# Substitutions in a minibinder against a bacterial DUF7147 domain-containing protein

The target is a bacterial DUF7147 domain-containing protein, with this sequence: MTQRFIKLGDGYGDVYELITLVESMPERVHQLLAFHTIKNDEEKTSIAAVFNPTEKGNFQPIYICLEGIPKPEGNTSNVRYDAFKELSEQINKPIIELVVPPSDTYHELELYYQQLIAVLRLNHIIRS

The starting minibinder has this sequence: SRAEEYRRALVRLSQRYAQAEAERRLAAFARREGLSEGTYEMLRRIVRLAFRAIRNGLLTTLEDLARFIRHGVEDARRMGLDQ

Co-folded model of the target and the binder:
Amino acid sequence: MTQRFIKLGDGYGDVYELITLVESMPERVHQLLAFHTIKNDEEKTSIAAVFNPTEKGNFQPIYICLEGIPKPEGNTSNVRYDAFKELSEQINKPIIELVVPPSDTYHELELYYQQLIAVLRLNHIIRS
Amino acid sequence: SRAEEYRRALVRLSQRYAQAEAERRLAAFARREGLSEGTYEMLRRIVRLAFRAIRNGLLTTLEDLARFIRHGVEDARRMGLDQ
Repeated sequence: MTQRFIKLGDGYGDVYELITLVESMPERVHQLLAFHTIKNDEEKTSIAAVFNPTEKGNFQPIYICLEGIPKPEGNTSNVRYDAFKELSEQINKPIIELVVPPSDTYHELELYYQQLIAVLRLNHIIRS
Repeated sequence: SRAEEYRRALVRLSQRYAQAEAERRLAAFARREGLSEGTYEMLRRIVRLAFRAIRNGLLTTLEDLARFIRHGVEDARRMGLDQ
């Protein structure tokens, strides 16, 4: 089974897009994910949702808001990450958190996504 | 209500047209109704996300589309993205 990352937005509103997708079809959500990294000396988090494979294909979509959220640690609350945690509670699915290299480690974004897929498979979060 | 009107319009556009045509018709709707730039941009984002979800097989029925649009409008209003 093939996984495909689908990048959401390219700026403000990325979290809203992911939240809306998950809220509208919580029964089709397999897993909620957070990928934590350090980029430009700042902690960054990607949030993602793995959906069940659809009837139309043999691929499993993973919608991702790439590196747009500060890590939810520190002295100030992170409204975007808090919204994702609220979503996790609402649909009763935990967020699996992983520490990963930043996306600019790779020349092409598709190679970065293949690395993330490999990590998820090695950790038995998704199946090949 | 105004949100209800937006929801029904987006469902009709996303259900009936290919993405490029749906976006053109949304722009015409926005001009005709005098929508603010922020309201138009919000609706455009919801339409684009719906088509992406349709292309990737997540939205497969009219019920799926309607649920998605409803949540999209509600969430945008809650987060102040319609400003």

All structures and binding effects described here are predicted by computation, not measured.

## Step 1: M79V

Binder M79, in helix 4, rests against target Y16. With valine in its place, computed binding goes down, so the starting sequence remains the working design. The model cannot place this variant reliably. Valine is shorter than methionine and less suited to a helix, and either property may matter.

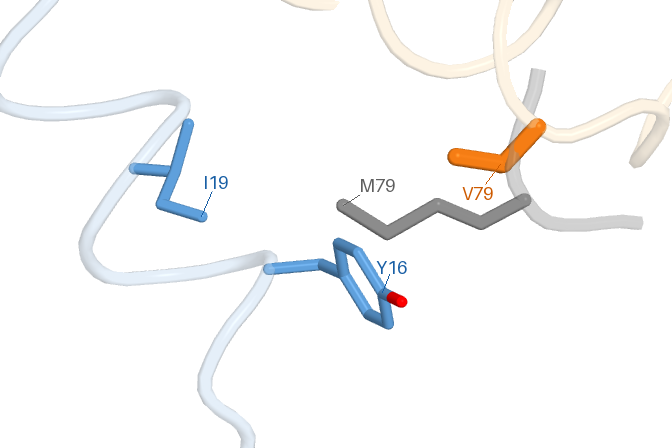
M79V beside target Y16 and I19, with the old side chain in gray, the new one in orange and the target's residues in blue. In every panel, a dashed line is a polar contact in that particular model; the description keeps to bonds found in a majority of the models.

## Step 2: F68Y/L81F

Binder F68, in helix 4, lies across target T20, L21 and S24, while binder loop residue L81 touches target Y16. The modelled interaction gets weaker, and neither substitution is kept. No dependable bound structure emerges. Burying a tyrosine hydroxyl could be costly, but so could fitting a ring at position 81.

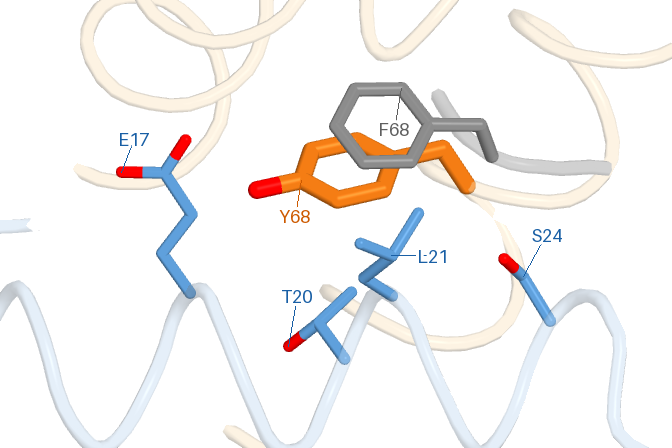
F68Y with target E17, T20, L21 and S24.

## Step 3: N56I

In helix 3, binder N56 contacts I6 on a target strand. The isoleucine variant is less likely to bind, by the model, and N56 stays. Pairing two hydrophobic side chains is chemically reasonable, and with the variant's placement uncertain, the contacts do not explain the loss.

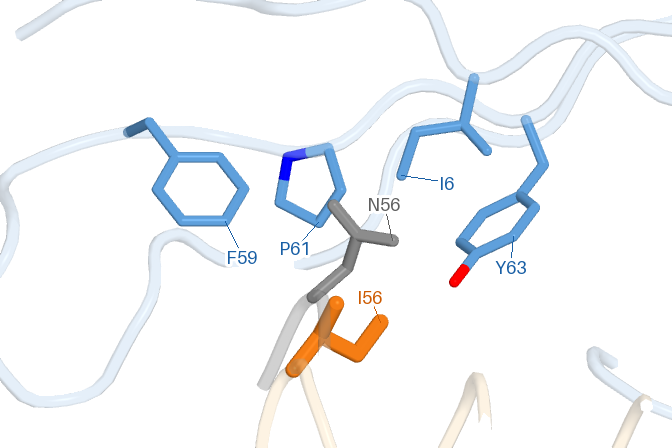
N56I near target I6, F59, P61 and Y63.

## Step 4: L58K/M79F

Binder loop residue L58 nestles among target M25, F51 and Y63, and its backbone hydrogen-bonds to target R28. Binder M79 touches target Y16. Computed binding falls, and the pair is dropped. The model finds no convincing arrangement of the chains. A charged lysine in a hydrophobic cluster is a plausible cause, although it is not tested alone.

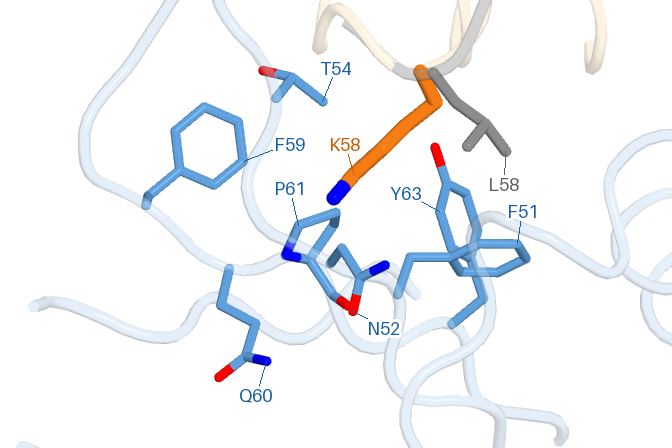
L58K, laid onto the earlier design's pose, with target residues including F51, F59 and Y63.

## Step 5: F68S/A76Y

Both positions belong to binder helix 4, where F68 covers target T20, L21 and S24, and A76 sits against target Y16. This pair weakens the modelled interaction and is set aside. How the variant would dock is unclear. Serine may leave a gap where the ring was, or tyrosine may crowd a space that suits alanine.

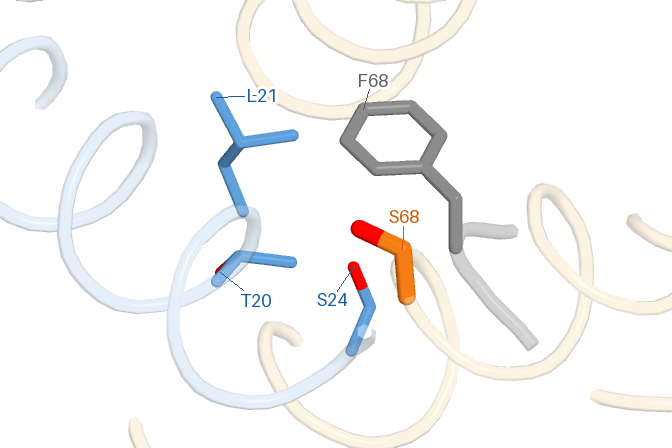
F68S facing target T20, L21 and S24.

## Step 6: R67M/L81I

Binder R67, in helix 4, forms a salt bridge with target E27 and a hydrogen bond to the backbone of target S24, though it lies near the like charge of target R28. Binder L81 contacts target Y16. By the model, binding becomes less likely, and the working design stands. There is no trustworthy structure to inspect. Methionine cannot replace arginine's polar contacts, which may outweigh any relief from repulsion, but L81I could also contribute.

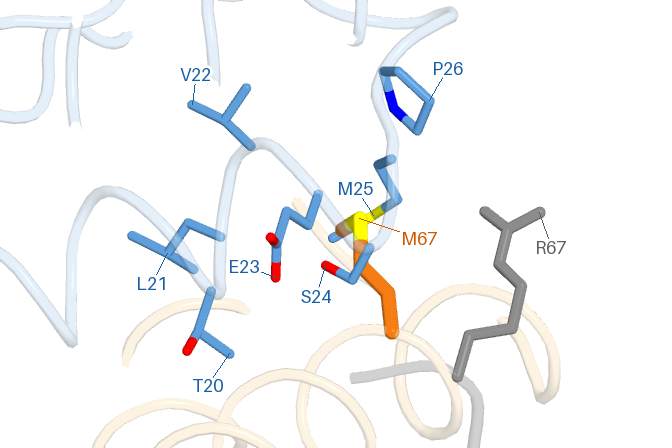
R67M, laid onto the earlier design's pose, beside target residues T20 through P26.

## Step 7: L49N/R78Y

Binder L49, in helix 3, presses against target E17 and L21, whereas binder R78, in helix 4, only grazes target E23. Computed binding goes down, so both original residues stay. The variant has no well-defined position on the target. Asparagine probably replaces leucine's nonpolar contact poorly, though its effect cannot be separated from that of R78Y.

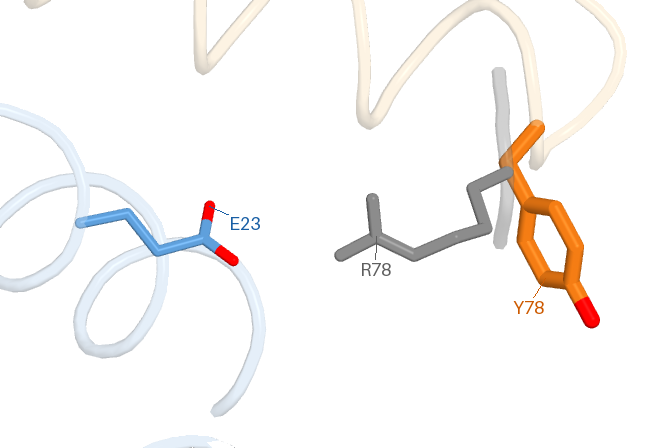
R78Y, laid onto the earlier design's pose, near target E23.

## Step 8: R52L/L59I

Binder R52, in helix 3, lies against target I6 and hydrogen-bonds to the backbone of target K7. Binder loop residue L59 touches target M25. The modelled interaction gets much stronger, and this variant becomes the working design.

L52 keeps the contact with target I6 without the hydrogen bond, I59 still meets target M25, and binder D64 now touches M25 too. Leucine may suit the nonpolar strand surface because it covers it without pulling a charge out of water. Isoleucine may also seat the loop better, so the gain belongs to the pair.

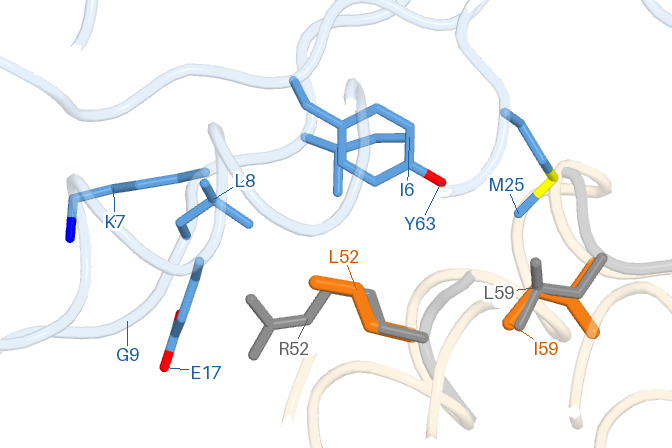
R52L/L59I with target residues including I6, K7, M25 and Y63.

## Step 9: R45Y

Binder R45, in helix 3, makes only glancing contact with target G13 and E17. Computed binding drops sharply with tyrosine, and R45 is retained. The new ring does lie against target E17, but it carries no charge. This suggests that a positive charge near that acidic residue is worth more than added packing.

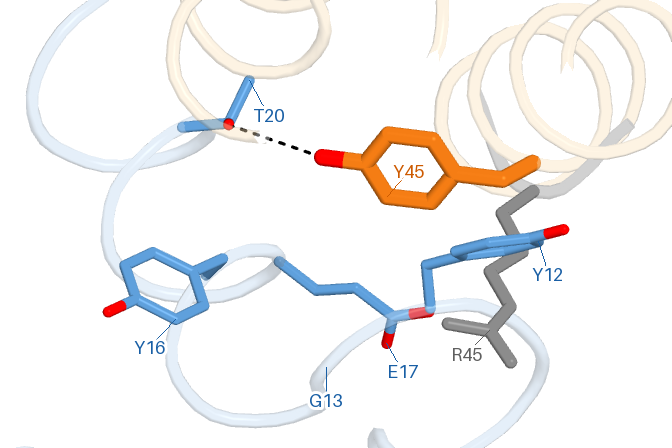
R45Y among target Y12, G13, Y16, E17 and T20.

## Step 10: A53K

In helix 3, binder A53 is just within reach of target L21 and Y63. The lysine variant is far less likely to bind, by the model, and is discarded. No reliable complex is predicted. A long, charged side chain probably fits badly beside these largely nonpolar residues; light contact need not mean spare room.

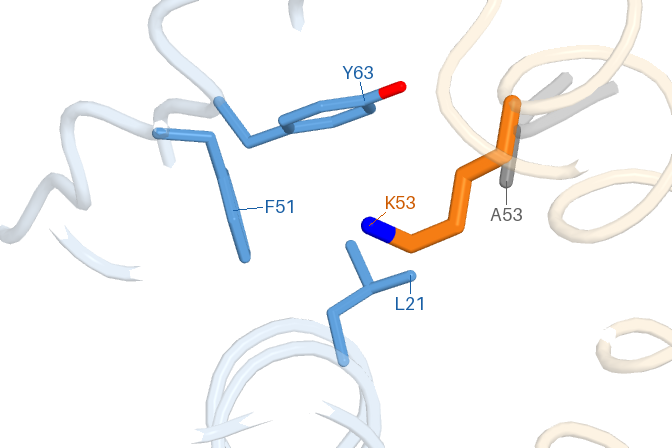
A53K, laid onto the earlier design's pose, with target L21, F51 and Y63.

## Step 11: G72Q/L81Y

Binder G72, in helix 4, brushes target T20, and binder L81 rests on target Y16. Enlarging both makes the modelled interaction much weaker, and neither change is carried forward. The binder's placement becomes uncertain. Glycine may permit a close approach that glutamine blocks, or the tyrosine may be hard to accommodate.

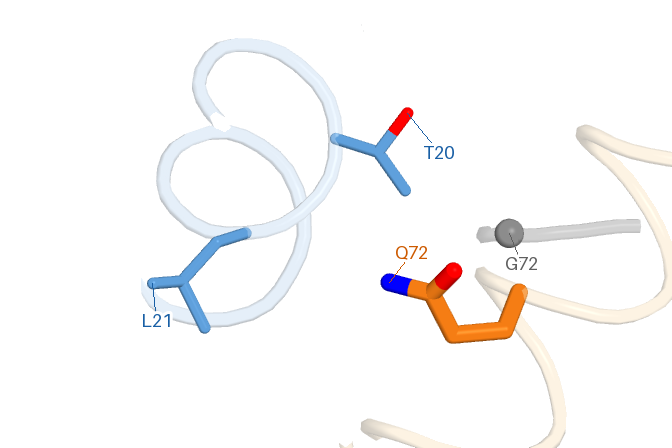
G72Q opposite target T20 and L21.

## Step 12: R48N/I59M

Binder R48, in helix 3, has no consistent partner on the target, while binder I59 touches target M25. Computed binding decreases, leaving the working design as it is. Binder M59 still reaches target M25, but binder D64 loses its contact with that residue. A flexible methionine may shape the loop differently, or asparagine may destabilize helix 3.

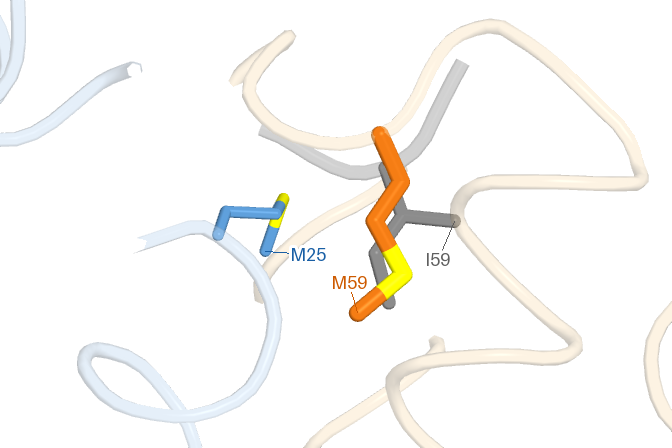
I59M next to target M25.

## Step 13: D64E

Binder D64, in helix 4, touches target M25 and forms a salt bridge with target R28. Lengthening it to glutamate makes binding less likely, by the model, and the substitution is not kept. E64 makes both of the same contacts, so these do not account for the difference.

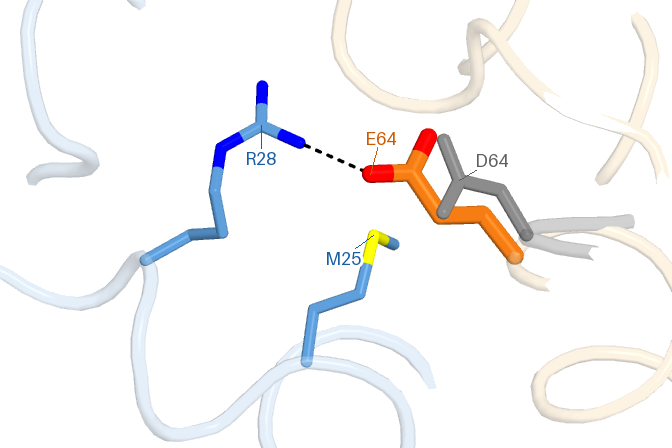
D64E with target M25 and R28.

## Step 14: L52H

Binder L52 sits against target I6. With histidine there, the modelled interaction weakens, and leucine stays. H52 touches target I6 and Y63 and hydrogen-bonds to Y63, while binder R78 gains contact with target Y16. However, binder N56 parts from target I6, binder D64 parts from target M25, and binder R67 loses its salt bridge to target E27. The local gain seems to come at the expense of the wider fit.

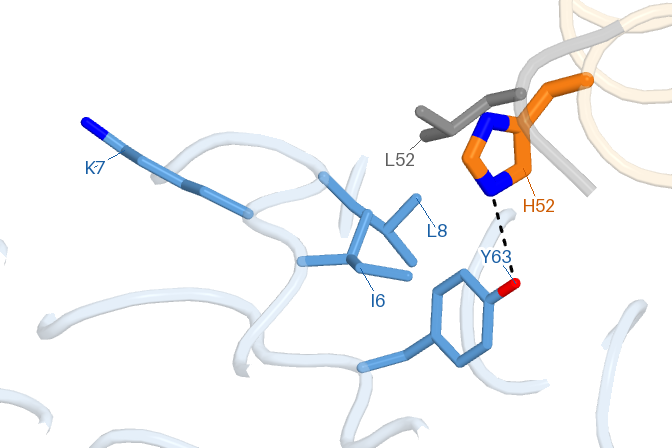
L52H beside target I6, K7, L8 and Y63.

## Step 15: L49H

Binder L49, which contacts target E17 and L21, now changes alone. Computed binding falls steeply, so L49 remains. The model does not settle on a bound structure. Together with the asparagine variant in step 7, this suggests that polar side chains are poor substitutes for leucine here.

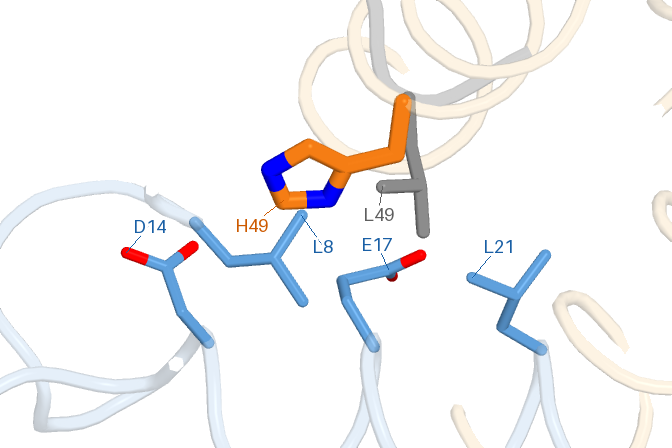
L49H among target L8, D14, E17 and L21.

## Step 16: D64A

Alanine removes the carboxylate of binder D64, the residue that touches target M25 and pairs with target R28. Computed binding goes up, and D64A joins the working design.

A64 has no persistent contact with the target, so new contacts do not explain the gain. Alanine favors helices and avoids the cost of stripping water from an acid, either of which may help. Since glutamate also suits helices better than aspartate yet ranks lower, helix preference is unlikely to be the whole reason.

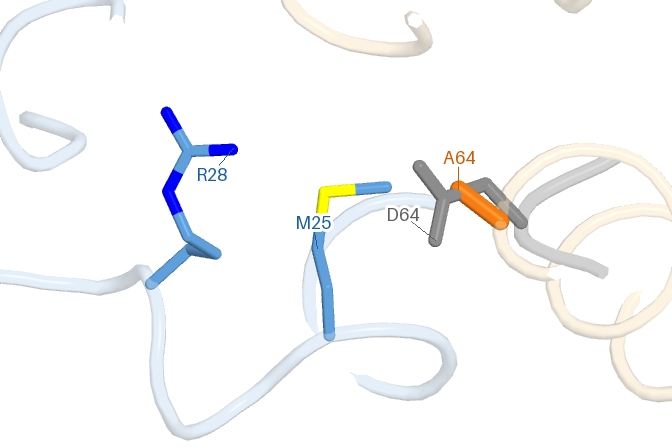
D64A with target M25 and R28.

## Step 17: R45N

In the current working design, binder R45 forms salt bridges with target D14 and E17. Asparagine leaves the design far less likely to bind, by the model, and arginine is kept. Although this variant cannot be positioned with confidence, its result agrees with that of R45Y: both neutral replacements probably forfeit attraction to an acidic patch.

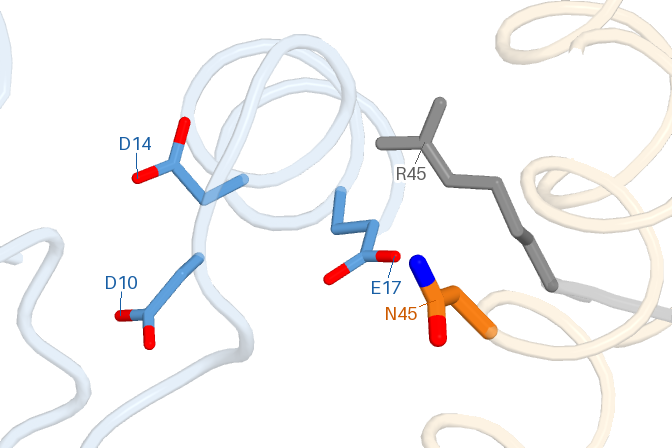
R45N near target D10, D14 and E17.

## Step 18: D75R

Binder D75, in helix 4, hydrogen-bonds to target T20 and lies close to target E23, which is also negative. Reversing the charge strengthens the modelled interaction, and D75R is carried forward.

R75 retains a hydrogen bond to target T20, forms a salt bridge with target E23 and lies against target Y16. The likely benefit is that repulsion becomes attraction while the longer side chain adds packing.

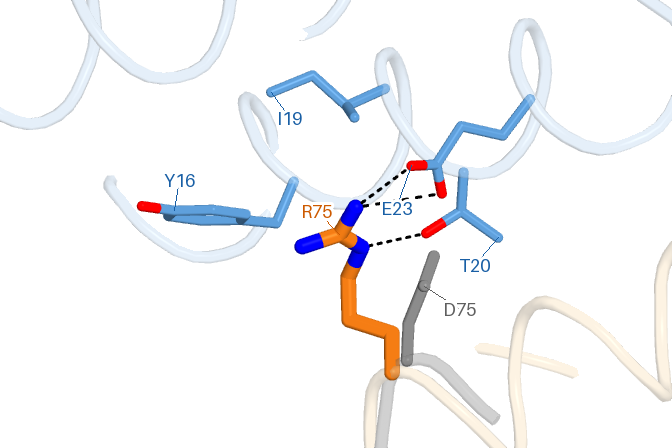
D75R with target Y16, I19, T20 and E23.

## Step 19: M79F

Binder M79 now only skims target Y12. With phenylalanine, computed binding stays about the same, and the working design keeps methionine. F79 rests against target Y16, but that contact apparently adds little, perhaps because binder R75 already covers part of the ring.

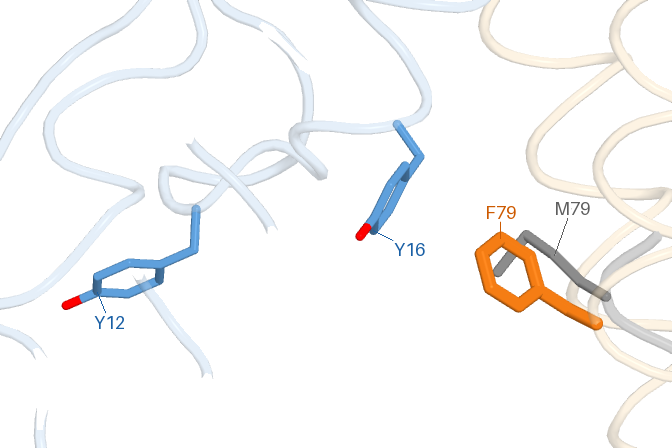
M79F near target Y12 and Y16.

## The final design

The best design in this ranked series carries R52L/L59I/D64A/D75R, and its sequence is: SRAEEYRRALVRLSQRYAQAEAERRLAAFARREGLSEGTYEMLRRIVRLAFLAIRNGLITTLEALARFIRHGVERARRMGLDQ

Its computed binding is far stronger than that of the start, and its interface is predicted with confidence.

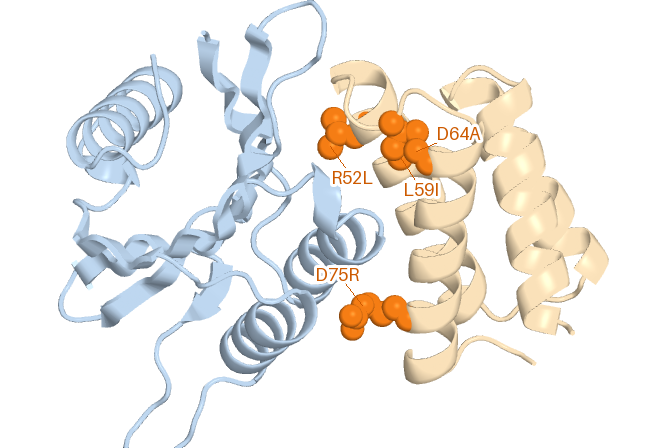
The whole final complex, with the target in pale blue, the binder in pale orange and the side chains that differ from the start as orange spheres.

## What this target wants from a binder

The predictions favor a hydrophobic center. Binder L58 sits among target L21, M25, F51 and Y63, binder F68 covers target T20, L21 and S24, and binder L49 lies against target E17. Binder L52 meets target I6 and Y63 and is favored together with I59. The case for L58 and F68 rests on their contacts and on paired substitutions, so it is less direct than that for L49.

Around this center, the predictions favor arginines facing the target's acidic residues. Binder R45 pairs with target D14 and E17, binder R67 with target E27, and binder R75 with target E23. Binder N56, preferred to isoleucine, touches target I6, and binder H71, which is never varied, touches target E23 and S24. Small residues are favored at binder positions 53 and 64, and possibly at 72 and 76.

The substitutions to avoid, by the model, put polar or charged groups into the hydrophobic center, remove the charge at binder position 45, or place an acid at binder position 64 or 75. An extra contact alone is a poor guide to predicted binding: a new hydrogen bond at position 52 accompanies a loss, while giving up a salt bridge at position 64 accompanies a gain.